Design review of a minibinder against a Bradyrhizobium PepSY domain-containing protein

The target is a PepSY domain-containing protein from Bradyrhizobium.

Target sequence: MRRELDSFRAAQVTLSRAMAIAESLHAGSTTADVSFDGAAATPVYRVKTVQEDRVWRHTIDAATGAVMESEAASPLMTLDAEDRSNLIVLKTLRHRLSDAVRVAERTTSGKAISGGLTRERGRLNFVIVVLSGADLKQVILEPPGARRR

Starting binder: NKNLLPVAILYFKGGKVFFIPLRISAAAFDGGEEEVEEEVEEEEEDLEEESLSPQMRRFLRYLRLLEEERR

Predicted structure:
């Protein structure tokens, strides 16, 4: 039986590196969501990036960093209301999801396996999942200026 | 504008999810490198499946994978 987390532990491409690769494909884009997927035929990172009114989805090989697939840009207007709202707030923040990943890995001394957005009482938070030794931890970070009513 | 600081950590123990609120020393914030003091104020969370946020569902998926390794 293939063990997905063993593939993650062995992956030479980090979550941060995958985000950097994806962001380089479209200048000025920022990552809204990233996750390791060990269930695919080859272990990959799935990265969602956003710039202005466009959203891209990328599949990046976790061993090599090769961009295996990039979907055509989707207009922001085609997303459901909650997703659209989160991306609008994200674009106003000084901090990027990649900043949250660095902080989360430092805080836990772990290796980040996913990162994304969540909403708590009107405030947009970063949520990073980290594998720290034998434990899985979810780190919640609250960027300044993230409130929306 | 303030630095990006973690406010909580969730972890799994004994079949339950625990929530640890974090606090940050203002002195460490002003004096250089960011430092986070962990305060262990654990709260049990009831895991009701369909009301969970997408990020919580993702966390639980990875957690299930980790538990499968320990068998």
């Amino acid at each position: 039986m293939r063990r997905e987390l063993d593939s993650f532990r062995a992956a030479q491409v980090t979550l941060s590196r995958a985000m950097a690769i994806a962001e380089s494909l479209h200048a000025g884009s920022t990552t809204a969501d990233v996750s390791f997927d060990g269930a695919a035929a080859t272990p990959v990172y799935r990265v969602k990036t956003v710039q202005e009114d466009r959203v891209w989805r990328h599949t990046i090989d976790a061993a090599t960093g090769a961009v295996m697939e990039s979907e055509a840009a989707s207009p922001l207007m085609t997303l459901d209301a909650e997703d659209r709202s989160n991306l609008i707030v994200l674009k106003t923040l000084r901090h990027r999801l990649s900043d949250a990943v660095r902080v989360a890995e430092r805080t836990t001394s772990g290796k980040a396996i996913s990162g994304g957005l969540t909403r708590e009482r009107g405030r947009l938070n970063f949520v990073i999942v980290v594998l720290s030794g034998a434990d899985l931890k979810q780190v919640i970070l609250e960027p300044p200026g993230a409130r929306r009513r | 504008n303030k630095n990006l600081l973690p406010v909580a950590i969730l972890y799994f123990k004994g079949g339950k999810v625990f929530f640890i609120p974090l606090r940050i020393s203002a002195a460490a914030f002003d004096g250089g490198e960011e430092e986070v003091e962990e305060e262990v104020e654990e709260e049990e969370e009831d895991l009701e499946e369909e009301s969970l946020s997408p990020q919580m569902r993702r966390f639980l998926r990875y957690l299930r994978l980790l538990e499968e390794e320990r068998r």

All structures and effects of sequence changes described here are computed predictions, not measurements.

The first mutant is Y62F, in the binder's second helix. Y62 hydrogen-bonds to the backbone of target F36 and rests against I113, S114 and L136. Predicted affinity is essentially unchanged, so the starting design remains the current lead. F62 loses the hydrogen bond but keeps the packing, which suggests that the ring matters more than the hydroxyl.

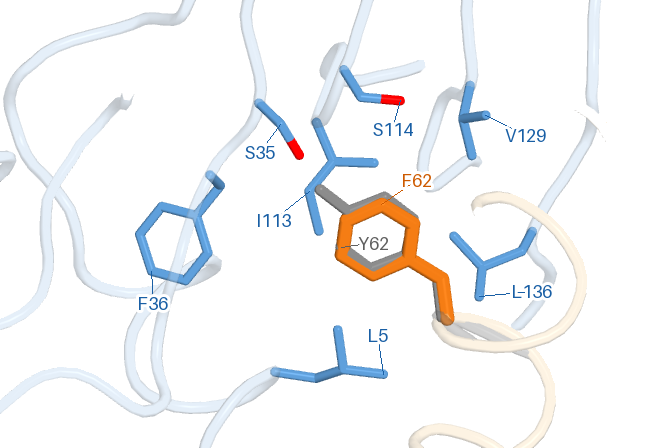
Y62F beside target F36, I113, S114 and L136, with the old side chain gray, the new one orange and target residues blue. Each close-up shows one of several predicted models, with close polar atoms joined by dashes; a bond that most other predictions lack is treated as absent in the text.

In L5V+Q55E+F59W, L5 on the binder's strand only grazes target L141 and E142. On the second helix, Q55 hydrogen-bonds to target D33 and Q138 and touches G116 and V127, while F59 covers target V129, L136, K137 and Q138. The mutant is predicted to bind more weakly and is dropped. V5 gains a backbone hydrogen bond with target E142 and W59 keeps most of the packing, but E55 loses its hydrogen bonds. Repulsion from the acidic target D33 is a plausible cause, though no swap is isolated.

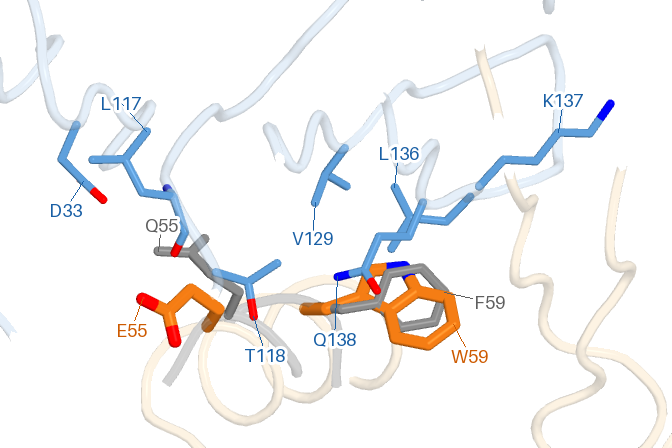
F59W and Q55E with target D33, V129, L136, K137 and Q138.

R58F+F59I+L66F alters the same helix. Besides the F59 packing, it affects R58, which forms a salt bridge with target D33 and touches S35, and L66, which lies against target L5 and D135. The predicted loss is large, and the swaps are discarded. No reliable pose emerges. Removing a charge pair while reshaping two hydrophobic contacts may be too disruptive, but the blame cannot be divided.

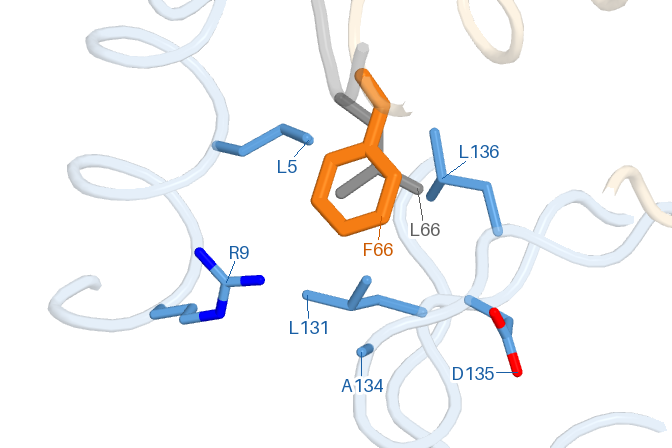
L66F near target L5, D135 and L136.

Y62M puts a flexible chain in place of the ring that meets target F36, I113, S114 and L136. It is predicted to diminish binding sharply, and tyrosine stays. The complex can no longer be modelled with confidence. Since phenylalanine is tolerated, the likely problem is the loss of a broad, rigid aromatic face.

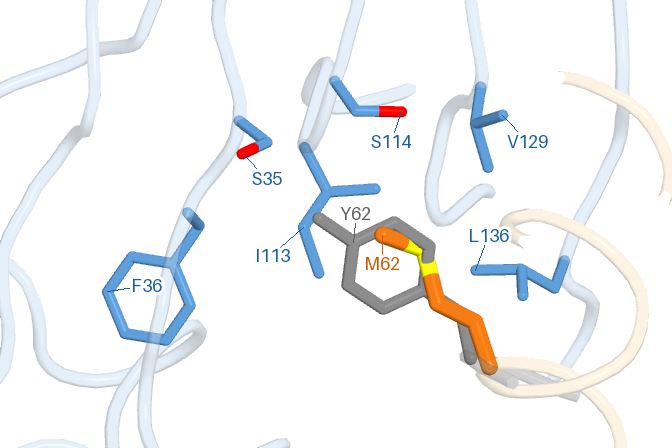
Y62M among target F36, I113, S114 and L136.

K2R+Q55Y+L65F changes K2, which brushes target H95 and P144; Q55, the partner of target D33 and Q138; and L65, which sits against target E4 and L5. Predicted affinity is lower, so the current lead holds. R2 makes no lasting contact, F65 keeps the same neighbors, and Y55 still bonds to target D33 but not to Q138. That lost bond might contribute, although the contacts offer no clear explanation.

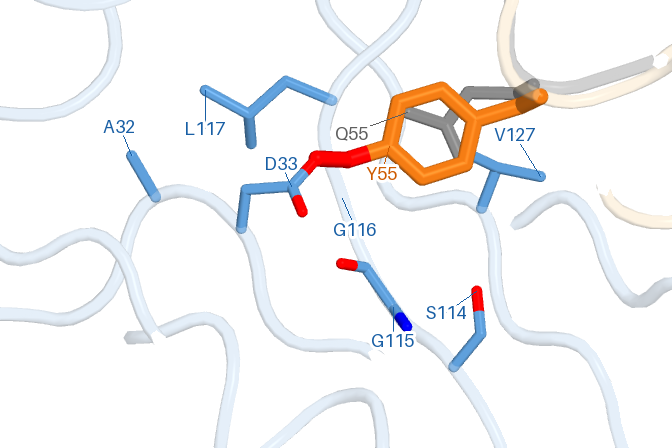
Q55Y with target D33, G116 and V127.

V7F+Q55M+L65F revisits binder Q55 and L65 and also replaces V7, which pairs through its backbone with target I140 and touches I140 and E142. The combination is computed to be strongly unfavorable and is set aside. With no dependable pose, the cause is uncertain. F7 could crowd the strand pairing, and methionine cannot replace glutamine's hydrogen bond to target D33.

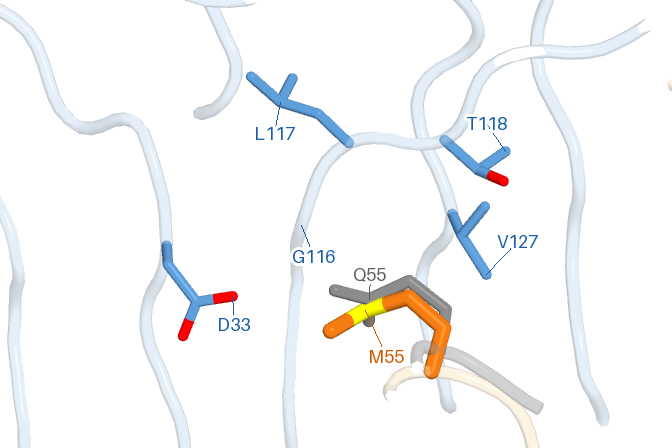
Q55M near target D33, G116 and V127.

Y62W enlarges the ring that lies on target I113, S114 and L136 and bonds to F36. Predicted binding is about the same, and the swap is not adopted. W62 lacks the hydrogen bond but packs against target E4, L5, F36, I113 and L136, again suggesting that aromatic packing is what this site needs.

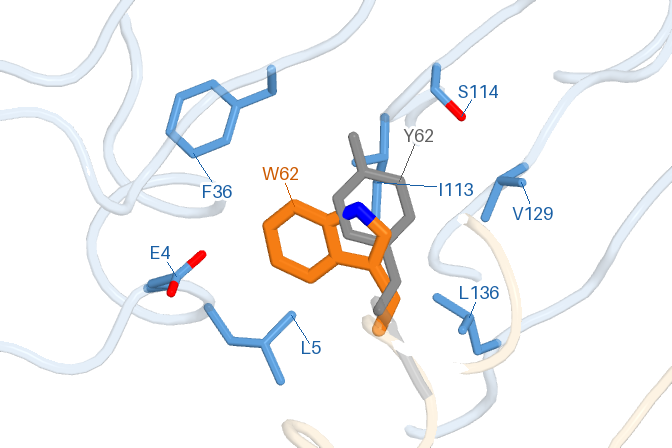
Y62W with target E4, L5, F36, I113 and L136.

K2A trims a binder lysine that only skims target H95 and P144. It makes no appreciable difference to predicted affinity, and the current lead is unchanged. A2 has no persistent contact, consistent with a side chain that contributes little.

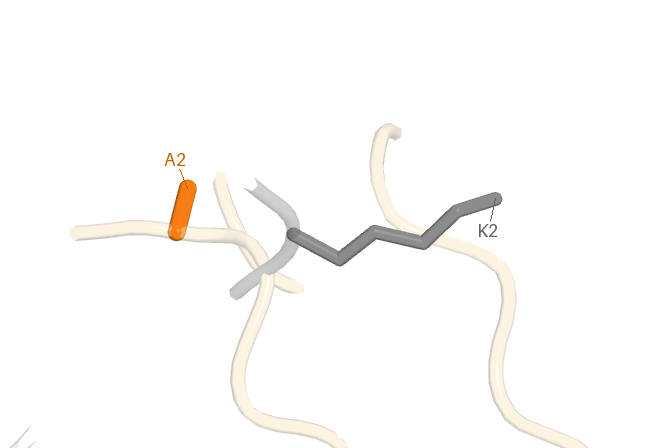
K2A, with the old binder overlaid on the new pose and no target residue near enough to draw.

L10Y lies on the binder's strand, where L10 pairs with the backbone of target Q138 and leans on I140. The swap is predicted to boost binding, and this mutant becomes the current lead. Y10 preserves the pairing and packs on both target Q138 and I140, so the larger ring probably covers the strand's surface better. Elsewhere, binder K2 gains a hydrogen bond to target H95, and binder P6 leaves target T107.

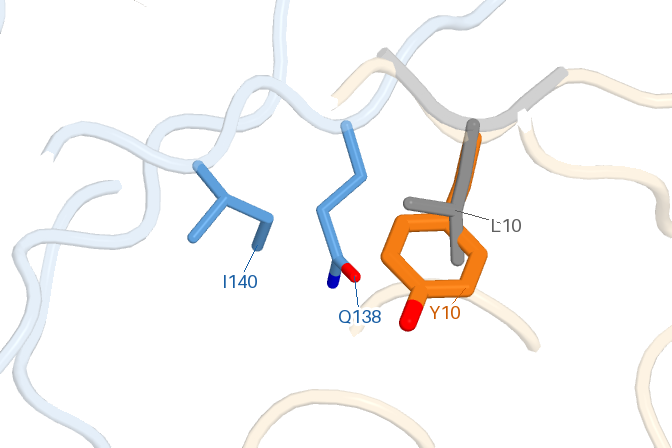
L10Y beside target Q138 and I140.

I9T+Y10Q+E34Q replaces that new tyrosine, along with I9, which touches target K137, and E34, a binder loop residue with no stable contact. The result is a predicted loss, and none of the swaps is kept. The pose shifts: T9 disengages and Q10 loses the backbone pairing, although Q34 hydrogen-bonds to target T107. Less hydrophobic side chains at binder positions 9 and 10 may leave the strand poorly anchored.

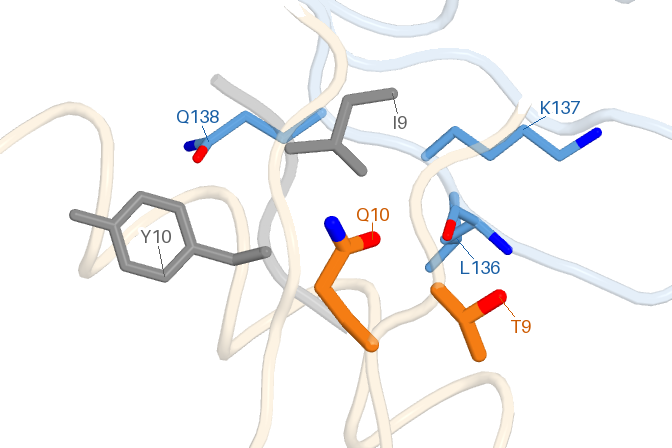
Y10Q and I9T near target L136, K137 and Q138, with the old binder overlaid on the new pose.

F29W changes a residue in the binder's first helix that has no consistent contact with the target. Predicted affinity is higher, and W29 joins Y10 in the current lead. The tryptophan settles among target H95, D99, A100, V103, F126, L141, P143 and P144, largely the pocket that binder L4 occupies in the starting design. L4 gives up contacts there, while binder P6 gains a backbone hydrogen bond with target E142. The large indole probably fills this mostly nonpolar pocket better, and the added strand pairing may also help.

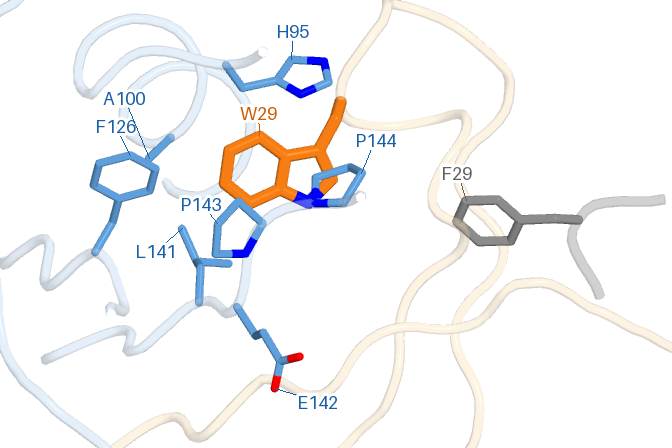
F29W among target H95, A100, F126, L141 and P143, with the old binder overlaid on the new pose.

In Y11W+F59Y+Y62I, binder Y11 has only glancing contact with target L136 and K137, and F59 covers target V129 and L136 through Q138. Y62 bonds to target F36 and now packs on I113, S114 and V129. This mutant is predicted to bind far more weakly and is not carried forward. It yields no trustworthy pose. By analogy with Y62M, losing the ring at position 62 is the main suspect, though the other swaps could contribute.

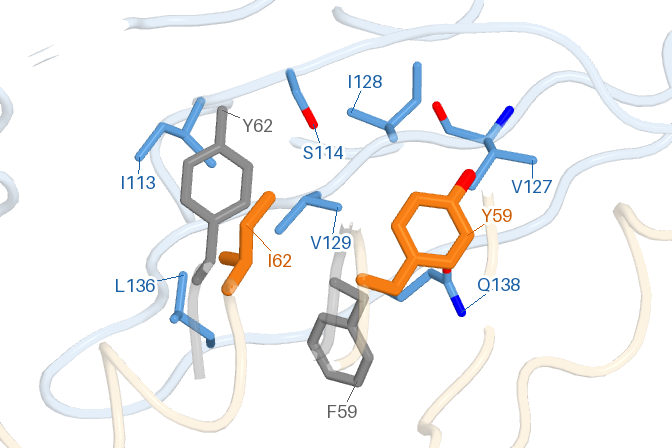
F59Y and Y62I near target I113, S114, V129 and L136, with the mutant overlaid on the earlier design's pose.

A8T+E34V+E43Q spans the binder's strand and loop. A8 pairs with the backbone of target I140, E34 now forms a salt bridge with target R106 and a hydrogen bond with T107, and E43 makes no sustained contact. Together they give a predicted gain, and all three enter the current lead. T8 keeps the pairing, V34 packs on target R106 without the polar bonds, and Q43 stays out of contact. The contacts do not readily explain the gain. Threonine's preference for strands or the binder's reduced negative charge could help, but no single swap can be credited.

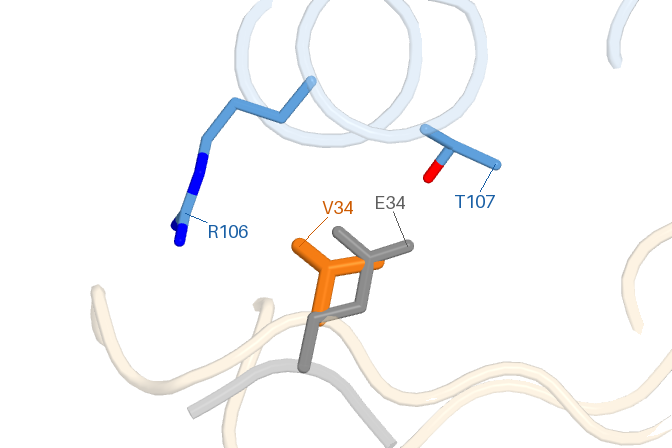
E34V beside target R106 and T107.

Y11F removes the hydroxyl from a binder residue at the fringe of target L136 and K137. Predicted affinity holds level, and Y11 is retained. F11 is just as peripheral, so the hydroxyl appears to add little.

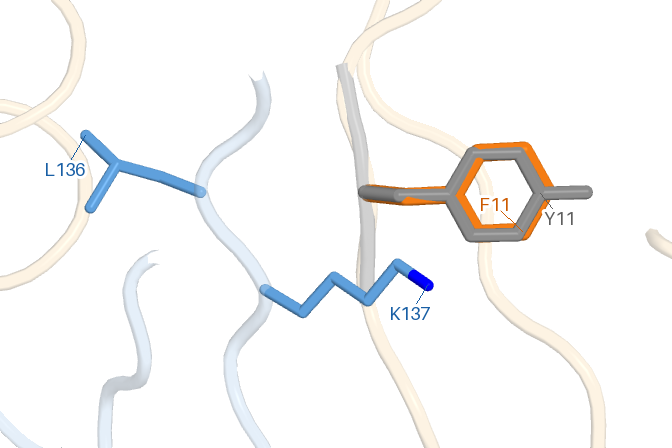
Y11F near target L136 and K137.

F12S shrinks the next strand residue, which scarcely reaches target L136. The swap is computed to be neutral and is left out. S12 has the same marginal contact, suggesting that this ring does little at the interface.

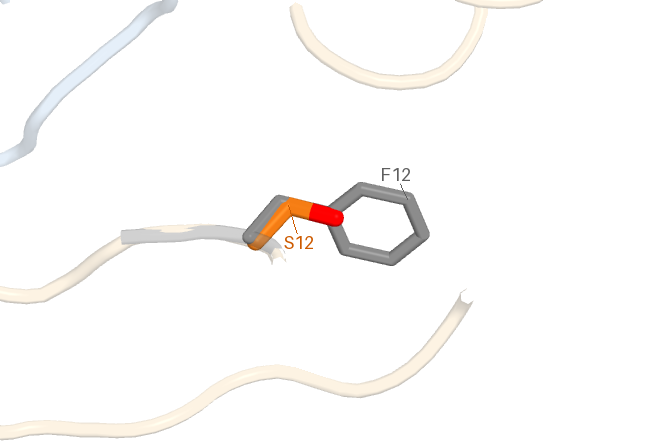
F12S, with no target residue near enough to draw.

F59Y adds a hydroxyl to the ring over target V129, L136, K137 and Q138. There is no clear predicted gain or loss, so the current lead stands. Y59 keeps the packing and adds a hydrogen bond to the backbone of target L136, which may only offset the cost of taking the hydroxyl out of water. This result also makes F59Y an unlikely sole cause of the loss with Y11W+F59Y+Y62I.

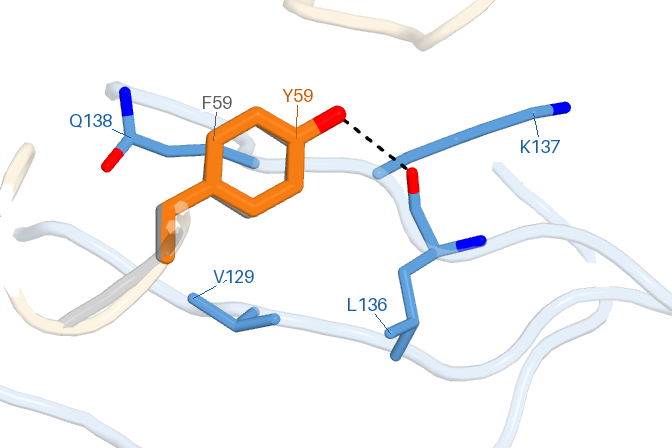
F59Y with target V129, L136, K137 and Q138.

The best design overall is A8T+L10Y+F29W+E34V+E43Q. It has a confidently modelled interface and is predicted to bind much more tightly than the starting binder.

Final binder: NKNLLPVTIYYFKGGKVFFIPLRISAAAWDGGEVEVEEEVEEQEEDLEEESLSPQMRRFLRYLRLLEEERR

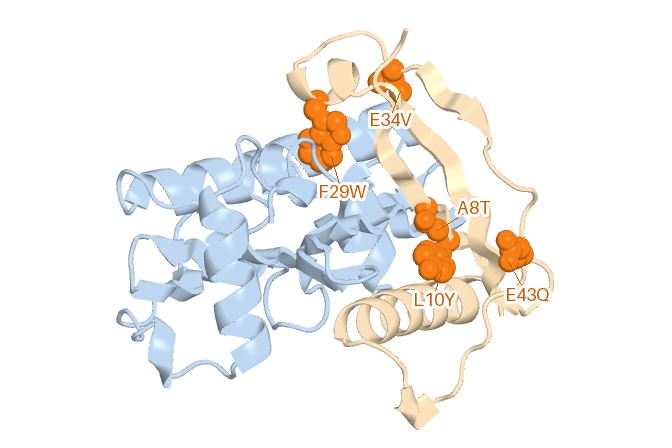
The final complex, with the target pale blue, the binder pale orange and the side chains that differ from the start as orange spheres.

Against this target, the predictions favor a binder strand that pairs through positions 6, 8 and 10 with target E142, I140 and Q138, preferably with tyrosine at 10. They favor tryptophan at binder position 29 for the pocket lined by target A100, V103, F126 and L141. The binder's second helix needs an aromatic ring at 62 against target I113 and S114, and accepts phenylalanine or tyrosine at 59 over target V129 and L136. Binder Q55 and R58, the polar partners of target D33, are worth keeping, although they are only ever changed in combinations. Binder positions 2, 11 and 12 tolerate the single swaps tried, and the salt bridge at 34 appears dispensable. The predictions argue against a nonaromatic residue at 62 and, less certainly, against an acid facing target D33, extra bulk at binder position 7, or trading the packing at 9 and 10 for smaller polar side chains.